# A helical minibinder against a Rhodobacterales porin

The binder covered a largely hydrophobic stretch of β-strands on a porin from Rhodobacterales, together with neighbouring loops that carry polar side chains. It was a 94-residue minibinder that laid two helices across this surface. All structures and effects on binding were computed rather than measured, and may be mistaken.

Target sequence: MQKIAKTAMLSMAFALSASYVTAGPDQVSILLGSHHVGATRTFEEVNPGLFLTWTEVAIGQRLDLTVGAFRNSYGDGSVAVSGVYPLYRTQDWGFDLFAGVAWYPGNGDQFNHAVDDMVPLGGVQMRYRNLFIQALPGGGNAVDATLTYGLTFPLN

Starting binder sequence: NEEEEKKAESSITQSIAKAFAFILLLILLGGHFARLKNMIEDIRKEGKEEGEDEDEVEKKIKEVLKQSIKNVAQILFYYLLFLAMVDQAIAEQQ

Predicted structure:
């Protein structure tokens, strides 16, 4: 079960990435930091990261693919792959759902549903102009939810 | 006529943004209550393993529930803050 779930998550992330790397990305995002709501321990909340997004790449051109690397809440380097499903977007606004996986080296035990150091993640993200915010429900007993924030820019 | 269409579009965006604020509230509350459930289960499991009587276990659960009220209040504060930021952003676009 655990080995099969890990294999499925890695295979999905690889397949999504490999299918769309031949075209240049449509957006770049810079993660800056996070806020851990209801935290009972200290987390690293300065989280520089870089994410690239290819838009309209699957499911009838309704799914975006995002890949990136960042400094995680434990002070280590992480990589993540996620799908983004837009619910409502205008020139100034974006409201999306997202789901994916992230690698948290040495910290998988901090999450209730991790397979080794691979952690499922998901939530909502919002954009106002070049500012984005994500909200994720907590993945463990130390926090209720995590808010992340940063900047995002179109590349076209 | 174009002014009325622009106001209608801004009103639609504001309504959708506020609906999304409610989804944000559900995410924050959902995370909190999932965590609360796990904490209560952990308290019961430890009490069973250490041979604590039911009164001691319930006292620990009551303390966690008291903290939960504070966490919910904080979540409501973030919800209200987000609503205010949406209103400010819409006002600045006009």
């Amino acid at each position: 079960m655990q080995k099969i779930a890990k294999t499925a998550m890695l295979s999905m992330a690889f397949a999504l990435s490999a299918s769309y790397v031949t075209a240049g990305p449509d957006q770049v995002s810079i993660l800056l930091g996070s806020h851990h709501v209801g935290a009972t321990r200290t987390f690293e909340e300065v989280n520089p990261g870089l994410f690239l997004t290819w838009t309209e790449v699957a499911i009838g051109q309704r799914l975006d693919l995002t890949v990136g690397a960042f400094r995680n809440s434990y002070g280590d380097g992480s990589v993540a792959v996620s799908g983004v499903y837009p619910l409502y977007r205008t020139q100034d606004w974006g409201f999306d759902l997202f789901a994916g996986v992230a690698w948290y080296p040495g910290n998988g035990d901090q999450f209730n549903h991790a397979v080794d150091d691979m952690v499922p993640l998901g939530g909502v993200q919002m954009r106002y102009r070049n500012l984005f915010i994500q909200a994720l429900p907590g993945g463990g007993n130390a926090v209720d939810a995590t808010l992340t924030y940063g900047l995002t820019f179109p590349l076209n | 006529n174009e002014e009325e269409e622009k106001k209608a579009e801004s009103s639609i965006t504001q309504s959708i943004a506020k609906a999304f604020a409610f989804i944000l509230l559900l995410i924050l509350l959902g995370g909190h209550f999932a965590r609360l459930k796990n904490m209560i289960e952990d308290i019961r499991k430890e009490g069973k393993e250490e041979g604590e009587d039911e009164d001691e276990v319930e006292k620990k659960i009551k303390e966690v529930l008291k903290q939960s009220i504070k966490n919910v209040a904080q979540i409501l504060f973030y919800y209200l803050l987000f609503l205010a930021m949406v209103d400010q952003a819409i006002a600045e676009q006009q």

Each candidate was made from, and compared with, the reference: the best design up to that point, initially the starting binder. All mutations were in the binder.

## The loops around target Asp144 and Gly38

Mutating Asn71 to Tyr, in helix 2, was expected to reduce affinity sharply. The asparagine had formed a hydrogen bond with target Asp144, and a bulky ring may not have fitted in its place. The candidate could not be placed reliably on the porin, so its contacts were unknown.

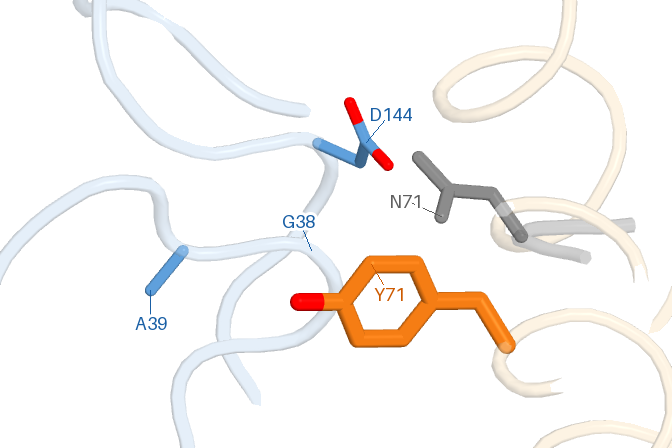
Asn71 to Tyr, with the old side chain in gray, the new one in orange, and target Gly38, Ala39 and Asp144 in blue. Only one of the repeated predictions is pictured each time, with dashes for its possible hydrogen bonds; the description keeps to bonds found in a majority of the models.

Arg35 to Val, in helix 1, also brought a large predicted reduction in affinity. The arginine had made a salt bridge with target Asp144 and hydrogen bonds to Thr40 and the backbone of Gly38 and Asn141. No dependable binding mode emerged, but a short, nonpolar valine could have supplied none of those bonds.

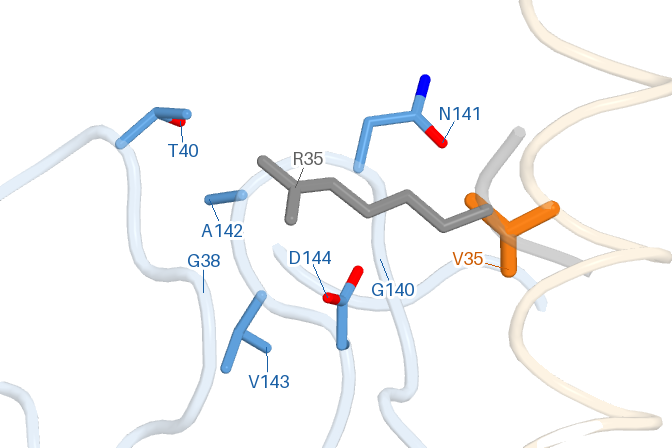
Arg35 to Val, overlaid on the reference pose, near target Gly38, Thr40, Asn141 and Asp144.

A candidate combining Ile23 to Trp in helix 1 with Gln74 to His in helix 2 was expected to have reduced affinity. Ile23 had only grazed target Val124, and Gln74 had been just within reach of target His35, Val37 and Gly38. The new complex was too uncertain to show which larger side chain was responsible.

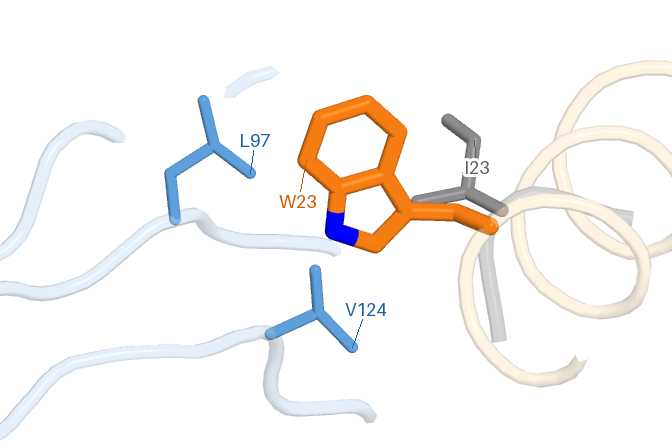
Ile23 to Trp beside target Leu97 and Val124.

Together, His32 to Arg in helix 1 and Gln74 to Glu were expected to enhance affinity greatly. Position 32 exchanged a hydrogen bond to target Asp144 for a salt bridge, while Glu74 formed a hydrogen bond with target His35 and rested against Val37. The binder also shifted, bringing its Ala17, Phe20 and Leu24 against target Leu87, Leu97 and Val124, respectively, at the cost of contacts from its Thr13 and Ile16. This comparison alone could not separate the mutations, and both entered the new reference.

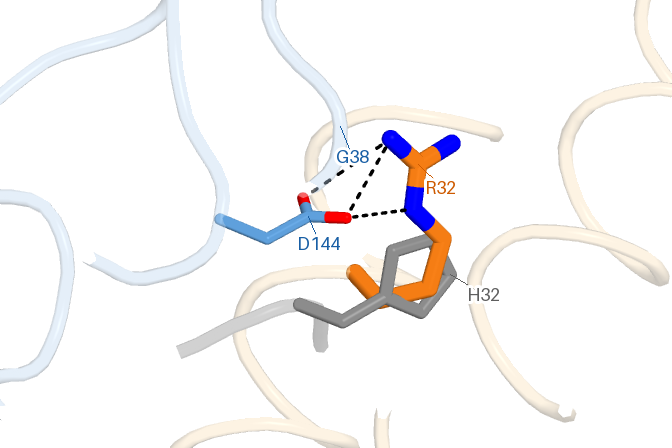
His32 to Arg with target Gly38 and Asp144.

## From target Tyr88 and Trp93 across to Pro137 and Asp144

In helix 2, Phe82 to Leu with Glu92 to Tyr was predicted to reduce affinity substantially. Phe82 had lain against target Phe95, whereas the leucine met Met126 in a shifted pose. Glu92 had hydrogen-bonded to target Trp93, despite the nearby negative charge of target Asp92; the tyrosine only brushed Tyr128 and Arg129. Losing either the aromatic pairing or the hydrogen bond could have accounted for the result.

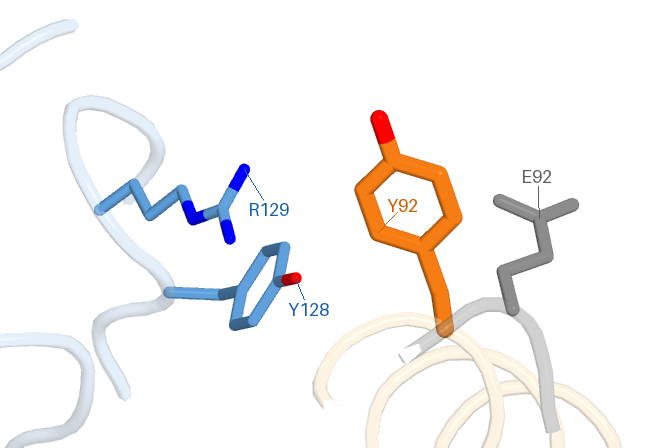
Glu92 to Tyr near target Tyr128 and Arg129, with the old binder overlaid on the new pose.

Enhanced affinity was expected from Ser10 to Leu with Leu28 to Val, both in helix 1. The serine had lacked a consistent partner, but the leucine reached the ring of target Tyr88. Val28 kept its predecessor's contacts with target Pro137 and Ala145 and added Asp144. The benefit may have come from extra hydrophobic coverage, a closer fit beside the loop, or both. This candidate became the reference.

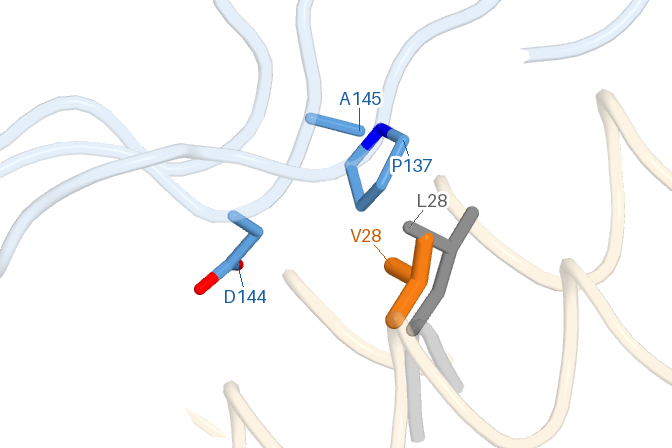
Leu28 to Val among target Pro137, Asp144 and Ala145.

Reverting Arg32 to His left predicted affinity essentially unchanged. Histidine stayed against target Asp144, with a hydrogen bond replacing the salt bridge. Either polar interaction seemed adequate, which suggested that Glu74 had contributed more to the earlier gain. The reference kept Arg32.

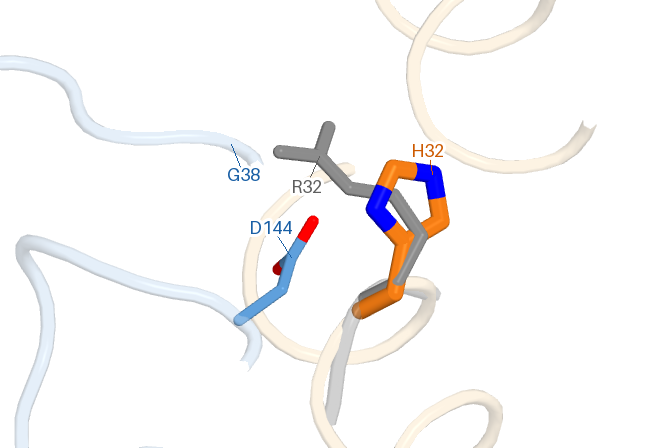
Arg32 to His beside target Gly38 and Asp144.

Pairing Val28 to Lys with Ala89 to Ile, in helix 2, was expected to reduce affinity severely. Val28 had sat among target Pro137, Asp144 and Ala145, and Ala89 against target Trp93 and Phe95. Either site may have lacked room for a larger residue, even with an acid near the lysine, but there was no trustworthy complex in which to check this.

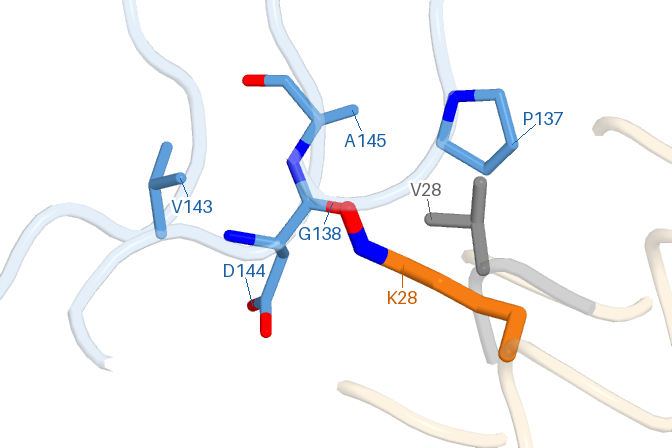
Val28 to Lys near target Pro137, Val143, Asp144 and Ala145.

## The strand face and its edge at target Asp92

A steep reduction in affinity was predicted for Leu24 to Asp in helix 1 with Met85 to Phe in helix 2. Leu24 had covered target Val124, Ala135 and Pro137, of which aspartate retained only Val124. Position 85 stayed on target Trp93 but traded Met126 for Tyr128. The binder shifted, separating its Val28 from target Pro137 and Asp144, and its Tyr78 from target Leu147. A plausible cause was the cost of stripping water from a carboxylate on a nonpolar surface.

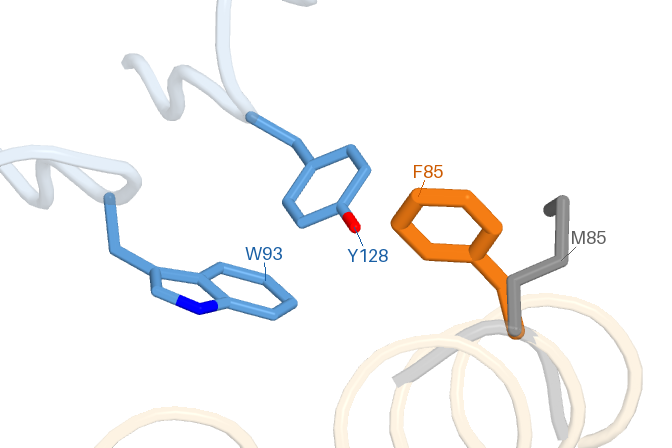
Met85 to Phe near target Trp93 and Tyr128, with the old binder overlaid on the new pose.

Phe20 to Ile, in helix 1, was expected to make little difference to affinity. Isoleucine reached the same target residues, Leu87 and Leu97, although binder Leu24 and Phe82 lost touch with target Ala135 and Met126, respectively. The site appeared to accept hydrophobic bulk without needing a ring. Phe20 was retained.

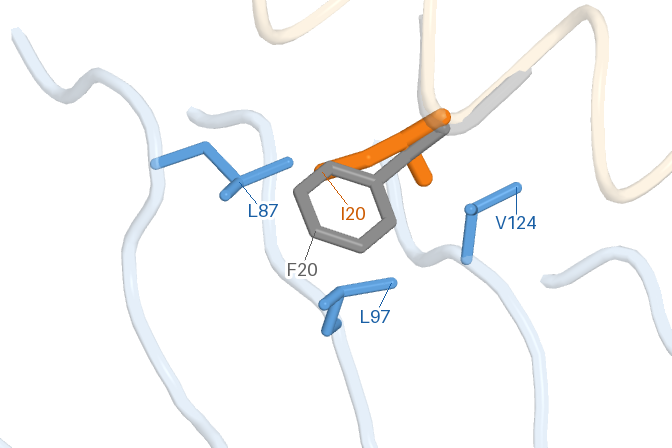
Phe20 to Ile with target Leu87, Leu97 and Val124.

With Asn1 to Gln and Met85 to Phe, expected affinity stayed about level, and neither mutation was kept. The N-terminal residue had no lasting contact in either form. Phe85 preserved contact with target Trp93 and Met126 and added Phe95 and Arg127, while contacts elsewhere were both gained and lost. Tolerance of Phe85 here pointed to Asp24 as the likelier problem in the earlier pairing.

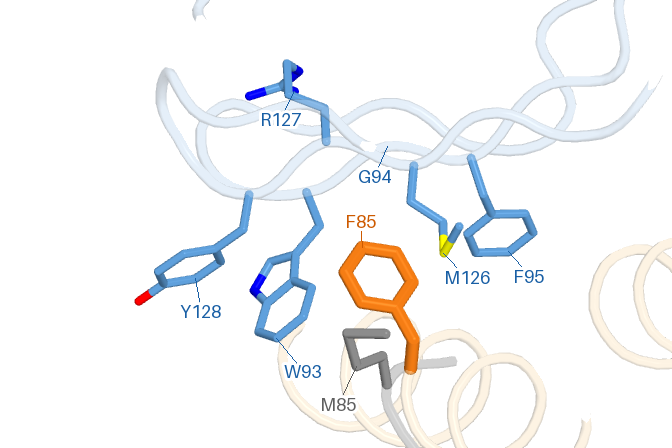
Met85 to Phe among target Trp93, Phe95, Met126 and Arg127.

On its own, Ala17 to Ile in helix 1 was expected to enhance affinity. Alanine had scarcely reached target Leu87, whereas isoleucine engaged Leu87, Tyr88 and Phe95. The larger side chain probably filled a hydrophobic space that a methyl group had left open. The reference carried Ile17 from then on.

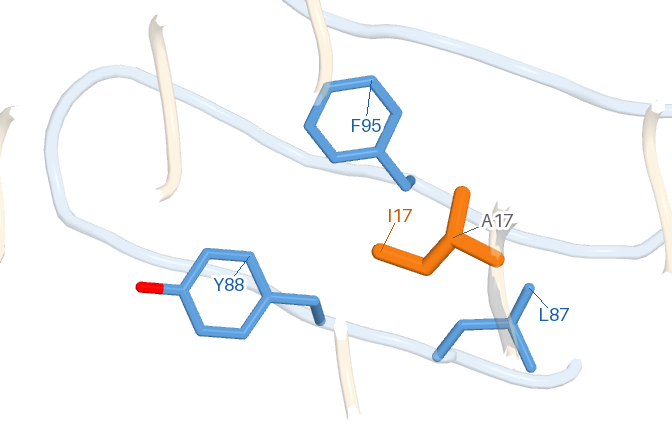
Ala17 to Ile beside target Leu87, Tyr88 and Phe95.

No appreciable change in affinity was predicted for Ile17 to Val with Gln88 to Met, and the reference stood. Valine held on to target Leu87 and Phe95 but not Tyr88, so a smaller branched residue apparently covered enough of the patch. In helix 2, binder residue 88 leaned on target Trp93 whether it was glutamine or methionine.

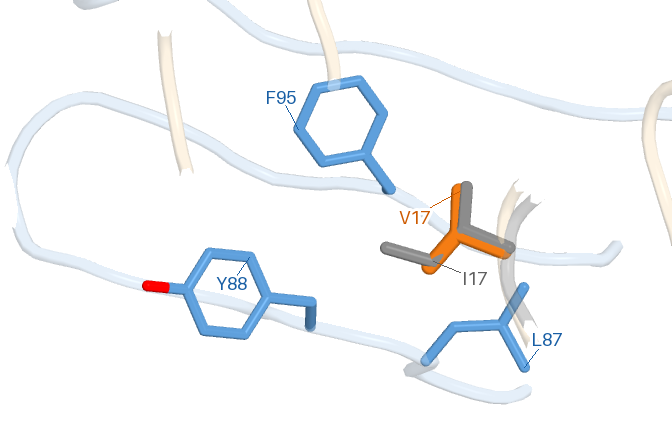
Ile17 to Val beside target Leu87, Tyr88 and Phe95.

Phe20 to Pro combined with Glu92 to Lys was expected to reduce affinity. Proline kept target Leu97 but lost Leu87, and binder Leu10 and Ile17 parted from target Tyr88 and Leu87, respectively, perhaps because proline disturbed the helix. Lys92 removed the like-charge pairing with target Asp92 but gave up the hydrogen bond to Trp93. Either mutation could have caused the decline.

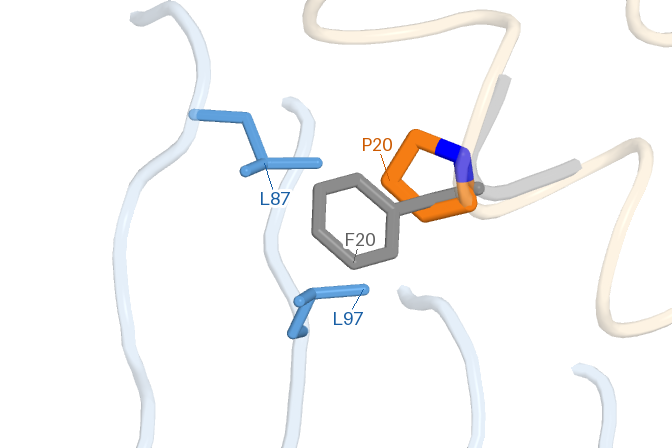
Phe20 to Pro near target Leu87 and Leu97.

The helix 2 mutations Ile75 to Ala and Ala89 to Glu were expected to reduce affinity by a wide margin. Ile75 had touched target Asp144, and Ala89 the rings of target Trp93 and Phe95; neither replacement kept a stable contact. The pose moved, and binder Leu10 and Ile17 came away from target Tyr88. Lost bulk at one site and a charge facing aromatic rings at the other were both plausible causes.

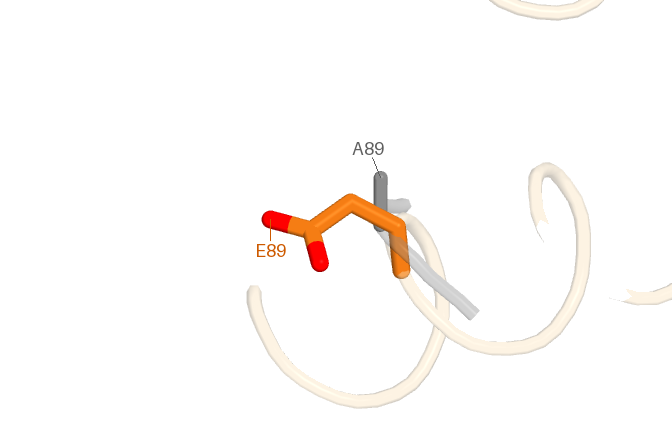
Ala89 to Glu, with the old binder overlaid on the new pose and no target residue close enough to be drawn.

## The interface as a whole

The best design overall was the candidate that introduced Ala17 to Ile, which also carried Ser10 to Leu, Leu28 to Val, His32 to Arg and Gln74 to Glu. Together, these mutations were expected to enhance affinity greatly over the start, and the interface was modelled with confidence.

Final binder sequence: NEEEEKKAELSITQSIIKAFAFILLLIVLGGRFARLKNMIEDIRKEGKEEGEDEDEVEKKIKEVLKQSIKNVAEILFYYLLFLAMVDQAIAEQQ

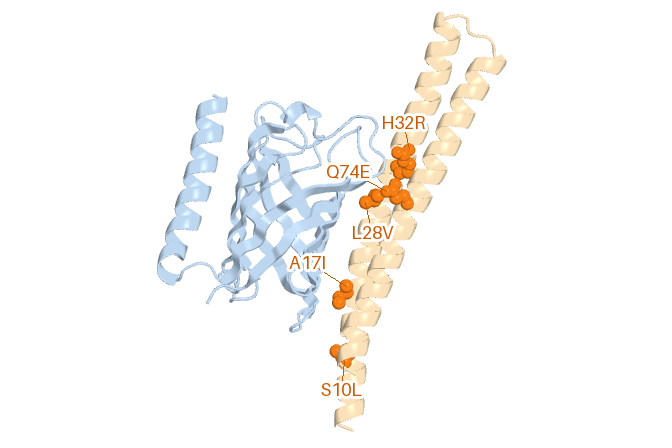
The final complex, with the target in pale blue, the binder in pale orange, and side chains that differ from the start as orange spheres.

Across the strands, the predictions favored hydrophobic binder residues: isoleucine or valine at 17 for target Leu87 and Phe95, phenylalanine or isoleucine at 20 for Leu87 and Leu97, leucine at 24 for Val124 and Pro137, and methionine or phenylalanine at 85 for Trp93 and Met126. Binder Leu10, Val28, Ile75, Phe82 and a small Ala89 were also favored, although each was varied only alongside another mutation.

Around that core, the predictions favored polar partners: binder Arg35 and either arginine or histidine at 32 for target Asp144, with Asn71 left in place. They probably also favored binder Glu74, which joined Tyr78 in bonding to target His35, and possibly binder Glu92 beside target Trp93. They weighed against valine at 35 and tyrosine at 71 and, on the evidence of paired mutations, against proline at 20 and charged side chains at 24, 28 or 89.